User: What surface of the target does this nanobody cover? The target is a helix-turn-helix transcriptional regulator from Bacteroidota, possibly just one domain of it.

Target sequence: MSAQLGNLEETILLLILILKDDDAYGVSIADAYLEKMNKTISIPAVHTVLKRLEDKGLVKSVLGDASPVRGGKRKRIYTVSKLGLSALNESKESRMMLWNMVPATSILK

Starting nanobody: QVQLQESGGGLVQAGSSLRLACAATGSTSGIVAIGWYRQAPGKQRGMVAIIGSGGSTYYADSVKGRFTISRDNAKNTVYLQMNSLKPEDTATYYCHADSSTPYGRRGSFPDYWGQGTQVTVSS

A model of the two together, with the target as the first chain:
């Protein structure tokens, strides 16, 4: 029985993957959301979604090292789990299957 | 930390069924998913099926409708029921545990793999 991703859940999973070599945490995810989606999201809203994703086993997290650049506070760094990758792939394939069924005459010709 | 033991592989004829088992022992409370992966000679290891601790399941397209992953929480064991086996299913099958508990250096999540069990399907 597969879990269905919400739009914001899917977006935040993708942004964590896009951040790749950079740390993915509340602030950096919110910044990436603005940059890639041209929309703002509050840091508390990011954390609410990250909590849901972690409860579902779709992301994992660890406390990072303290850094003076970050005001000395440790940040919780997120990565996408293998279950999260599987959920993303299923969402992508399902959406693409439906797009492929759309008649060409319904799209720009 | 986490030990995985596969069993249930073997040599069977096409159309037969097999049931693989993956028993997990050790520090299992942090496991978020257990999956089956397979590797045929000359191929990359690929996902076959995965089950989350919350019960969600995902399958590779090539096995949908034929294979079923399930979990027995009391035994910390994940099963792969493989029906209607084809020669193309011939591979070494590995169990993998995805853990949310880091090990060693901060920021590292270990990959836990079993040693593998051979499934050979003859035509």
């Amino acid at each position: 029985m597969s879990a269905q991703l919400g739009n914001l859940e899917e977006t935040i999973l993708l942004l964590i993957l896009i951040l790749k070599d950079d740390d993915a945490y509340g602030v950096s995810i919110a910044d990436a959301y603005l940059e890639k989606m041209n929309k703002t999201i509050s840091i508390p809203a990011v954390h609410t979604v990250l909590k849901r994703l972690e409860d579902k086993g779709l992301v994992k997290s660890v406390l990072g090292d303290a850094s003076p650049v970050r005001g000395g506070k440790r940040k919780r760094i997120y990565t996408v789990s293998k279950l999260g990758l599987s959920a993303l792939n299923e969402s992508k394939e399902s959406r693409m299957m439906l797009w492929n069924m759309v008649p060409a005459t319904s799209i720009l010709k | 930390q986490v030990q995985l033991q596969e069993s249930g592989g073997g040599l069977v004829q096409a159309g037969s069924s097999l049931r693989l088992a993956c028993a997990a022992t050790g520090s299992t409370s942090g496991i978020v998913a257990i999956g089956w992966y397979r590797q045929a000679p000359g191929k990359q290891r690929g996902m076959v099926a995965i089950i989350g601790s919350g019960g969600s399941t995902y399958y590779a397209d090539s096995v949908k409708g034929r294979f079923t992953i399930s979990r027995d929480n009391a035994k910390n064991t994940v099963y792969l029921q493989m029906n209607s086996l084809k020669p193309e299913d011939t591979a070494t099958y590995y169990c993998h545990a995805d853990s949310s508990t880091p090990y060693g250096r901060r920021g590292s999540f270990p990959d836990y793999w079993g040693q593998g069990t051979q499934v050979t399907v003859s035509s």

Reply: It covers a helix, a neighbouring strand and the target's N-terminus. CDR2 lies against the N-terminus and the helix running from target K82 to E90, while CDR3 follows the strand around target K60 and V62. Numbering is sequential along each chain, with no antibody scheme. Every structure and binding outcome here is computed, and none is backed by experiment. Each variant is compared with the parent, the best design up to that point.

User: Binder Y58, in CDR2, rests against target S2, L83, S86, A87 and E90 and hydrogen-bonds to the A3 backbone. Does Y58→I sacrifice predicted binding strength?

Reply: Yes, a great deal of it. The variant has no reliable placement on the target. Isoleucine is shorter and lacks the hydroxyl, and this parent may depend on tyrosine's reach to hold its position.

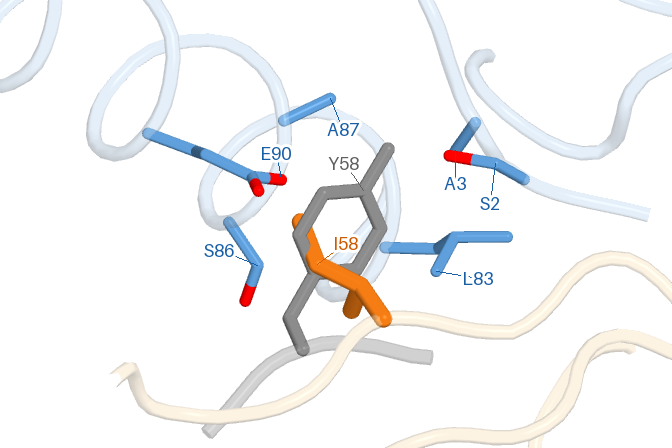
Y58→I near target A3, L83 and E90, with the old side chain gray, the new one orange and target residues blue. Each close-up shows one of several predicted models, with close polar atoms joined by dashes; the description keeps to bonds found in a majority of the models.

User: Binder D98, in CDR3, forms a salt bridge with target K60, touches K82 and hydrogen-bonds to its backbone. Which way does predicted affinity move with D98→G?

Reply: Sharply downward, and no dependable binding mode remains. Glycine removes a carboxylate that ties the target's strand and helix to one binder position, which probably explains the loss.

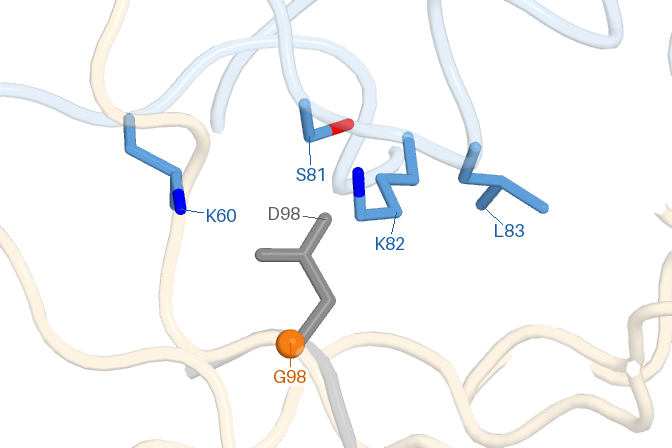
D98→G laid onto the parent's pose, with target K60, S81, K82 and L83.

User: Binder T101, also in CDR3, has no consistent contact with the target. What's T101→E likely to do to binding?

Reply: Likely enhance it, so this variant becomes the parent. The binder shifts, and the E101 backbone hydrogen-bonds to target R76 and to the S61 backbone. Binder Y37 now meets target K82, binder S53 bonds to the target D55 backbone, and binder D98 leans on S81 instead of K82. Binder S99 and S100 loosen their hold on K60. Since the new E101 bonds use its backbone, the benefit may come from reseating the loop more than from charge.

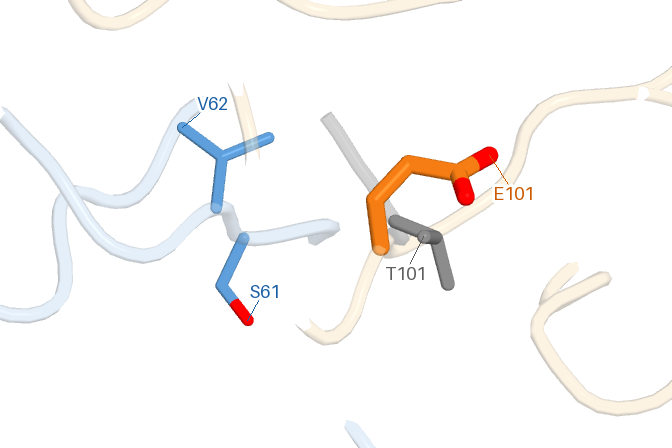
T101→E beside target S61 and V62, with the old binder laid onto the new pose.

User: Binder D111, late in CDR3, only grazes target K60. Give me a call on D111→T: keep, cut, or indifferent?

Reply: Cut; predicted binding is much worse, with no convincing pose. So faint a contact doesn't explain that. The aspartate might support the loop's shape or offer longer-range attraction to the lysine.

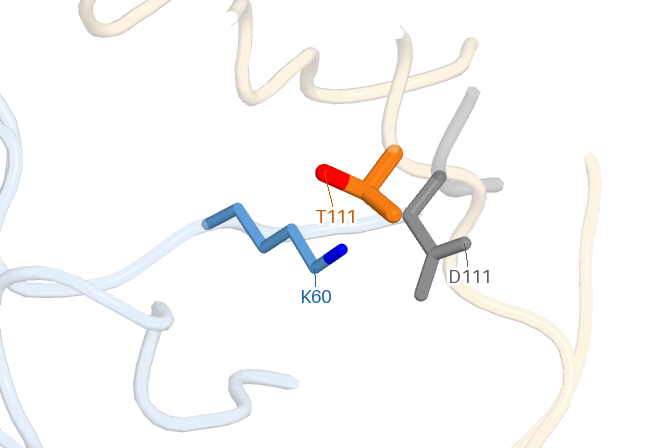
D111→T next to target K60.

User: In this parent, binder S100 of CDR3 hydrogen-bonds to target E54 and the S61 backbone. Does S100→G reduce predicted affinity?

Reply: Yes, severely, and the complex no longer settles into a trustworthy arrangement. Glycine has no hydroxyl to offer those partners and may also make the loop too flexible.

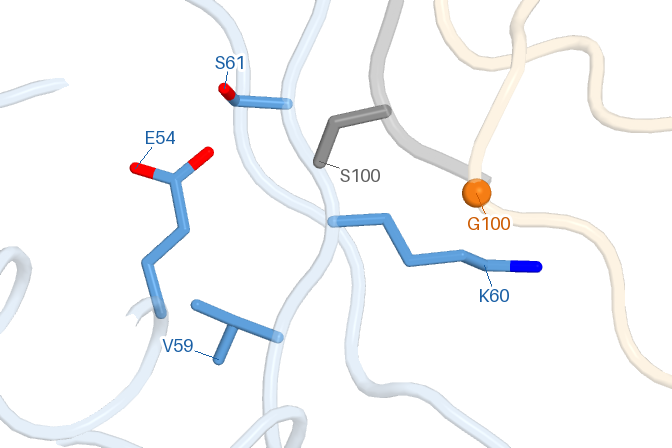
S100→G with target E54, V59, K60 and S61.

User: Binder G54, in CDR2, brushes target D55 and K56, and binder S108, in CDR3, brushes V62. Does G54→N/S108→W sacrifice predicted strength?

Reply: Yes, it is weaker. N54 skims target K56 and L83, while W108 finds no lasting partner. The binder moves, regaining some earlier CDR3 contacts but losing those of its V32, Y37 and S53. Added bulk at either site could be responsible, and the pair can't tell us which.

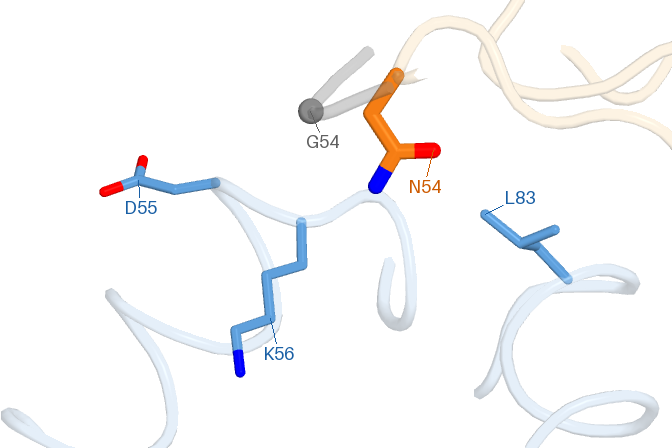
G54→N near target D55, K56 and L83.

User: Binder Y103, in CDR3, makes only glancing contact with target L63 and R74. Which direction does predicted affinity take with Y103→F?

Reply: It stays about where it is, and the parent is retained. F103 lightly touches target R76 instead. The hydroxyl seems to contribute little here.

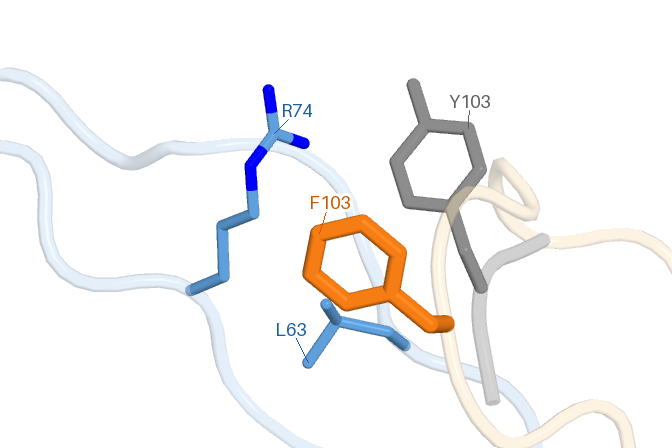
Y103→F with target L63 and R74.

User: Binder R106, in CDR3, lies against target D65 and forms a salt bridge with it. What's R106→K likely to do to binding?

Reply: Likely very little, so arginine stays. K106 rests against target D23, and the D65 bridge is gone. With acidic residues on offer nearby, a positive side chain may not need that particular pairing.

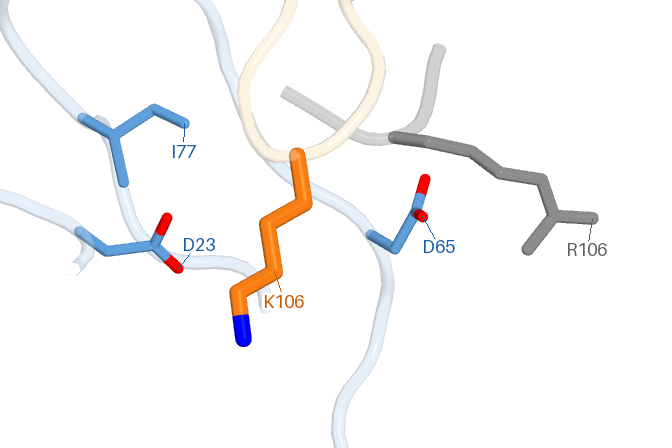
R106→K among target D23, D65 and I77.

User: Back to binder S100 and its hydrogen bonds to target E54 and S61. Keep, cut, or indifferent on S100→D?

Reply: Cut; modelled binding falls steeply and the placement becomes unreliable. Aspartate cannot donate a hydrogen bond as serine does, and it would probably repel target E54.

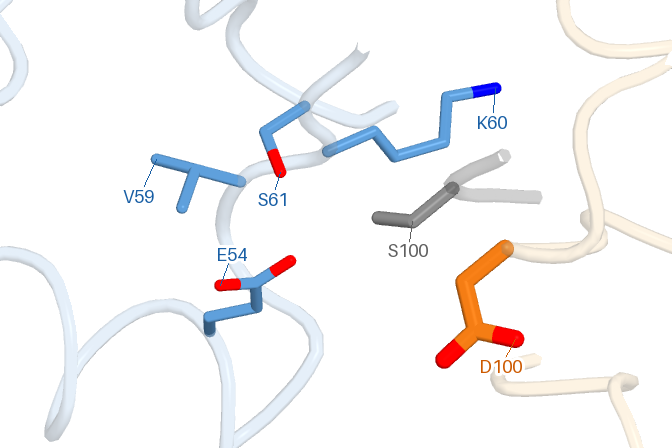
S100→D with target E54, V59, K60 and S61.

User: Binder T57, in CDR2, pairs its backbone with target M1 and S2, and binder S108 just reaches V62. Does T57→R/S108→P reduce predicted affinity?

Reply: Yes, greatly. Neither new residue holds a contact, and the binder shifts, again trading the contacts of its V32, Y37 and S53 for earlier CDR3 ones. Arginine might disturb the N-terminal pairing, or proline might distort CDR3, but neither is tested alone.

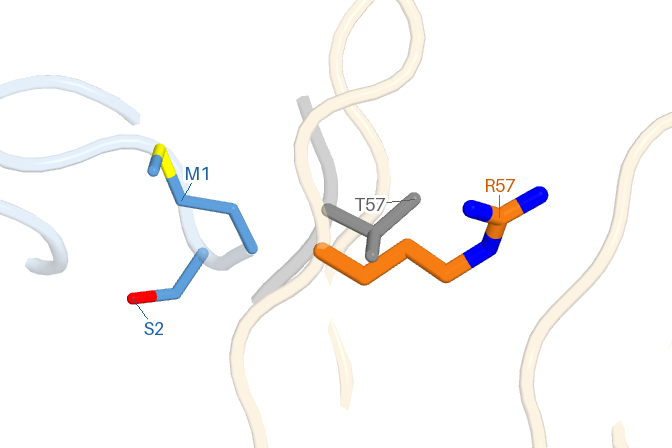
T57→R beside target M1 and S2.

User: Does S100→K, replacing that binder serine bonded to target E54 and S61, sacrifice predicted strength?

Reply: Yes, heavily, leaving no credible pose. Lysine could in principle pair with E54, but it is long and would lie near target K60. Since glycine and aspartate also fare badly, the site seems to need serine's small size and hydroxyl together.

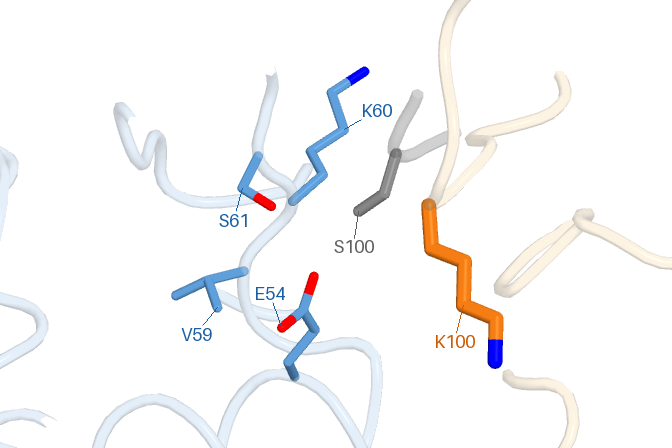
S100→K with target E54, V59, K60 and S61.

User: Binder G52, in CDR2, is in marginal contact with target K56 and L83. Where does predicted affinity go with G52→Q?

Reply: Far downward, with no well-defined complex. A glycine with few contacts can still matter by leaving room, and glutamine probably crowds the target where CDR2 approaches closely.

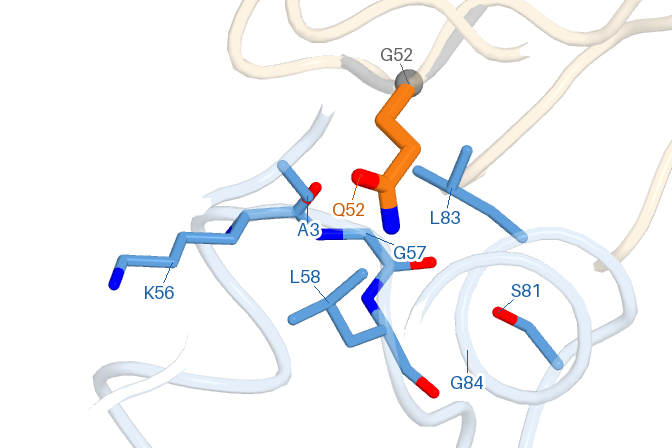
G52→Q laid onto the parent's pose, with target K56, G57, L83 and their neighbours.

User: The backbone of binder P110, in CDR3, accepts a hydrogen bond from target K60. What's P110→A likely to do to binding?

Reply: Likely diminish it substantially. A110 keeps no stable contact, and the shifted binder loses the contacts of its V32, Y37 and S53 while recovering some earlier ones. Alanine has the same backbone carbonyl, so proline's role is presumably to hold the loop in shape.

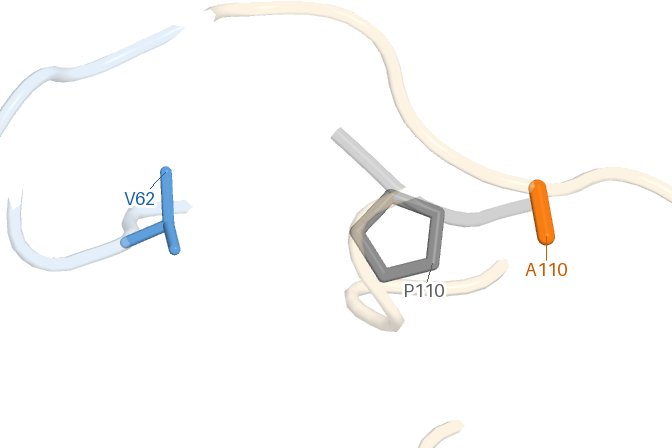
P110→A near target V62.

User: Binder V32, in CDR1, sits against target G57, and binder S108 skims V62. What's your call on V32→I/S108→I?

Reply: Indifferent; predicted binding is roughly flat, and the parent stands. I32 reaches target K60 as well as G57, while I108 has no regular partner. The pose shifts, and binder Y37 and S53 disengage as some earlier CDR3 contacts return. Gains and losses may cancel, so losing those two contacts isn't always costly.

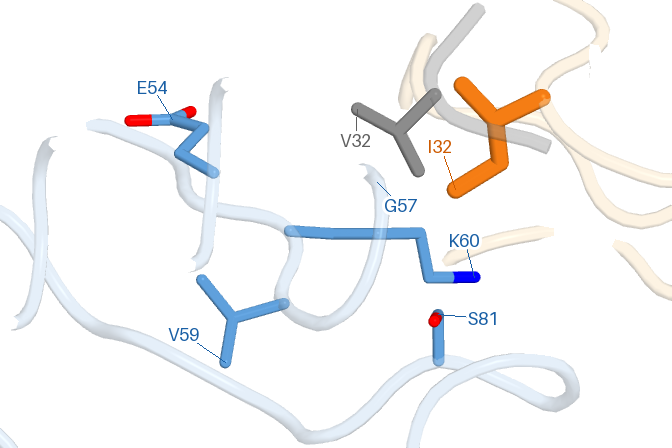
V32→I with target E54, G57, V59, K60 and S81.

User: Binder D98 now touches target S81, alongside its K60 salt bridge and its bond to the K82 backbone. Does D98→Y reduce predicted affinity?

Reply: Yes, drastically, and the binder finds no secure position. Tyrosine is bulky and uncharged. Together with the glycine result, this suggests that the site needs a compact carboxylate.

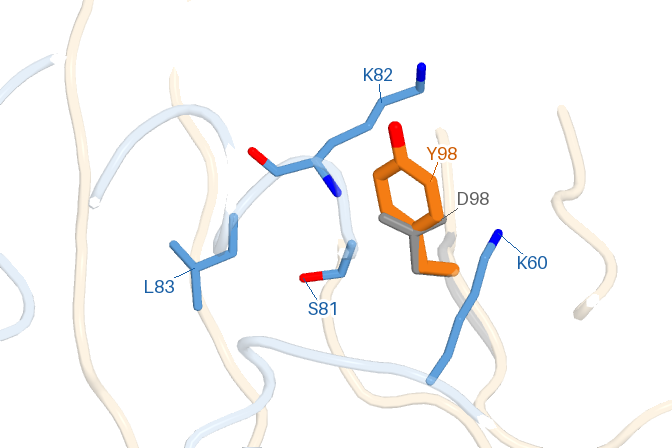
D98→Y laid onto the parent's pose, with target K60, S81, K82 and L83.

User: In the current parent, binder Y58 lies against target S2, A3, L83, S86, A87 and E90. Does Y58→I sacrifice predicted strength here?

Reply: No, predicted strength improves, and this becomes the parent. I58 keeps all those neighbours except S2, and binder K64 gains a salt bridge to target E90. The two Y58→I variants differ only by T101→E. In the shifted pose, tyrosine already lacks its hydrogen bond to A3, so a smaller hydrophobic residue may cost little and let K64 approach.

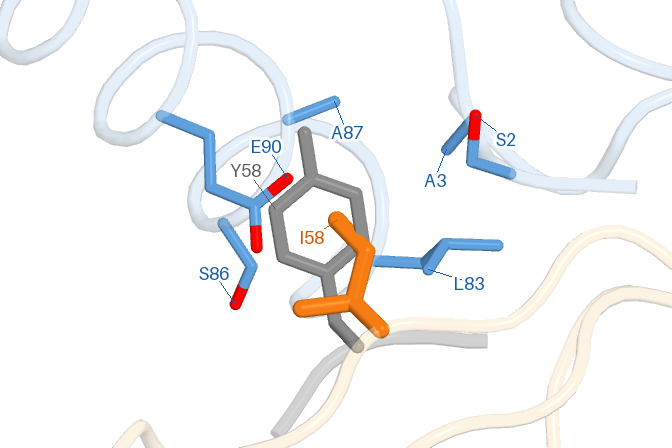
Y58→I with target S2, A3, L83, S86, A87 and E90.

User: Binder Y103 has no persistent target contact in this parent. Which way does predicted affinity move with Y103→H?

Reply: Hardly anywhere, so tyrosine remains. H103 only brushes target V62, L63 and R74. As with phenylalanine, the position appears tolerant of a different ring.

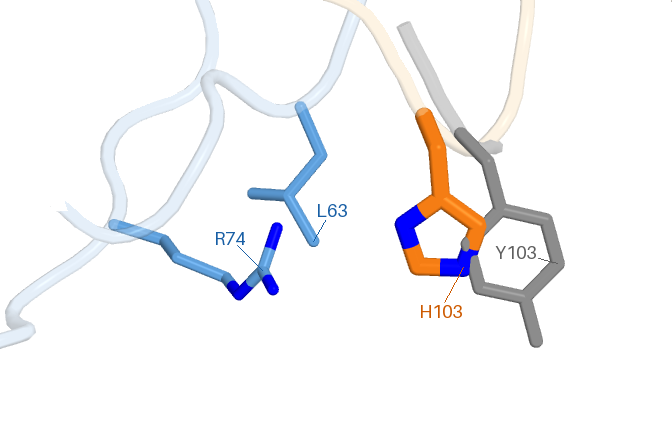
Y103→H near target L63 and R74.

User: Binder T57 pairs its backbone with target M1, and binder S99, in CDR3, grazes K60. What's T57→Q/S99→V likely to do to binding?

Reply: Likely enhance it, making this the new parent. Q57 keeps the M1 pairing and V99 still just grazes K60, while the backbone bonds from binder E101 to R76 and binder P110 to K60 disappear. These contacts don't explain the gain, and neither substitution can be credited alone.

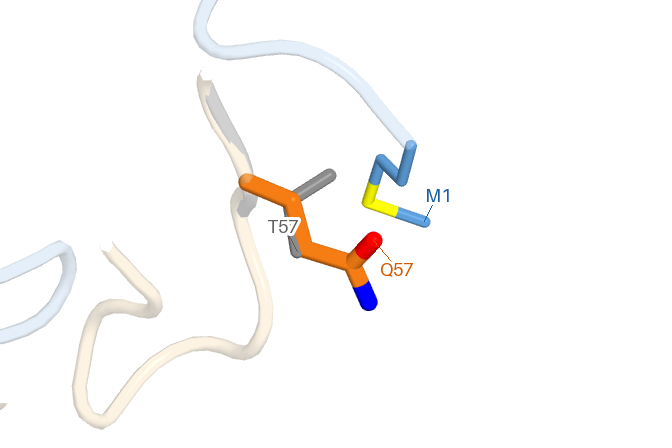
T57→Q beside target M1.

User: Which design comes out best overall?

Reply: The one carrying T57→Q/Y58→I/S99→V/T101→E. It is predicted to bind far better than the starting nanobody, with a confidently modelled interface.

Final sequence: QVQLQESGGGLVQAGSSLRLACAATGSTSGIVAIGWYRQAPGKQRGMVAIIGSGGSQIYADSVKGRFTISRDNAKNTVYLQMNSLKPEDTATYYCHADVSEPYGRRGSFPDYWGQGTQVTVSS

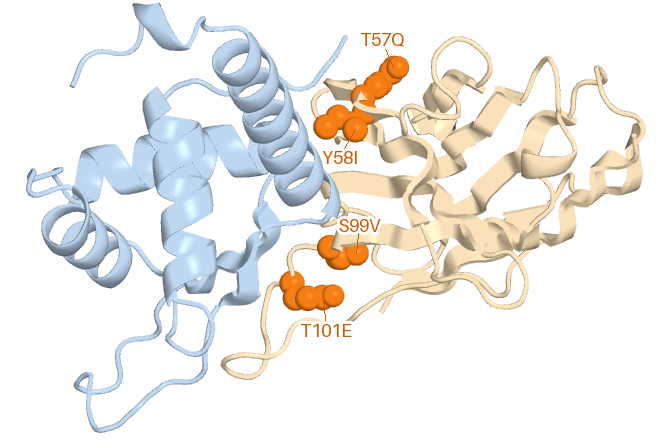
The final complex, with the target pale blue, the binder pale orange and side chains that differ from the start as orange spheres.

User: So what does this target want from a binder?

Reply: Along the target's strand, the predictions favor a compact acid at binder 98, bridging K60 and the K82 backbone, and a small hydroxyl at binder 100, linking E54 and S61. They also favor glutamate at binder 101, whose backbone pairs with S61. Binder F109 spreads across target K60 to V62 and I77 to T79, though no variant tests it.

On the helix, binder A33, I50 and I58 supply hydrophobic cover for target L83, while binder Y37, H96 and W113 surround K82. Isoleucine at binder 58 is favored only with E101 present. Binder 57 holds the target's N-terminus through its backbone, with either threonine or glutamine.

The predictions argue against bulk at binder G52 and against replacing binder D98, S100, P110 or D111, even though some of these make few contacts. There is more freedom at binder 103, which accepts other rings, and at binder 106, where either arginine or lysine suits the target's nearby acidic residues.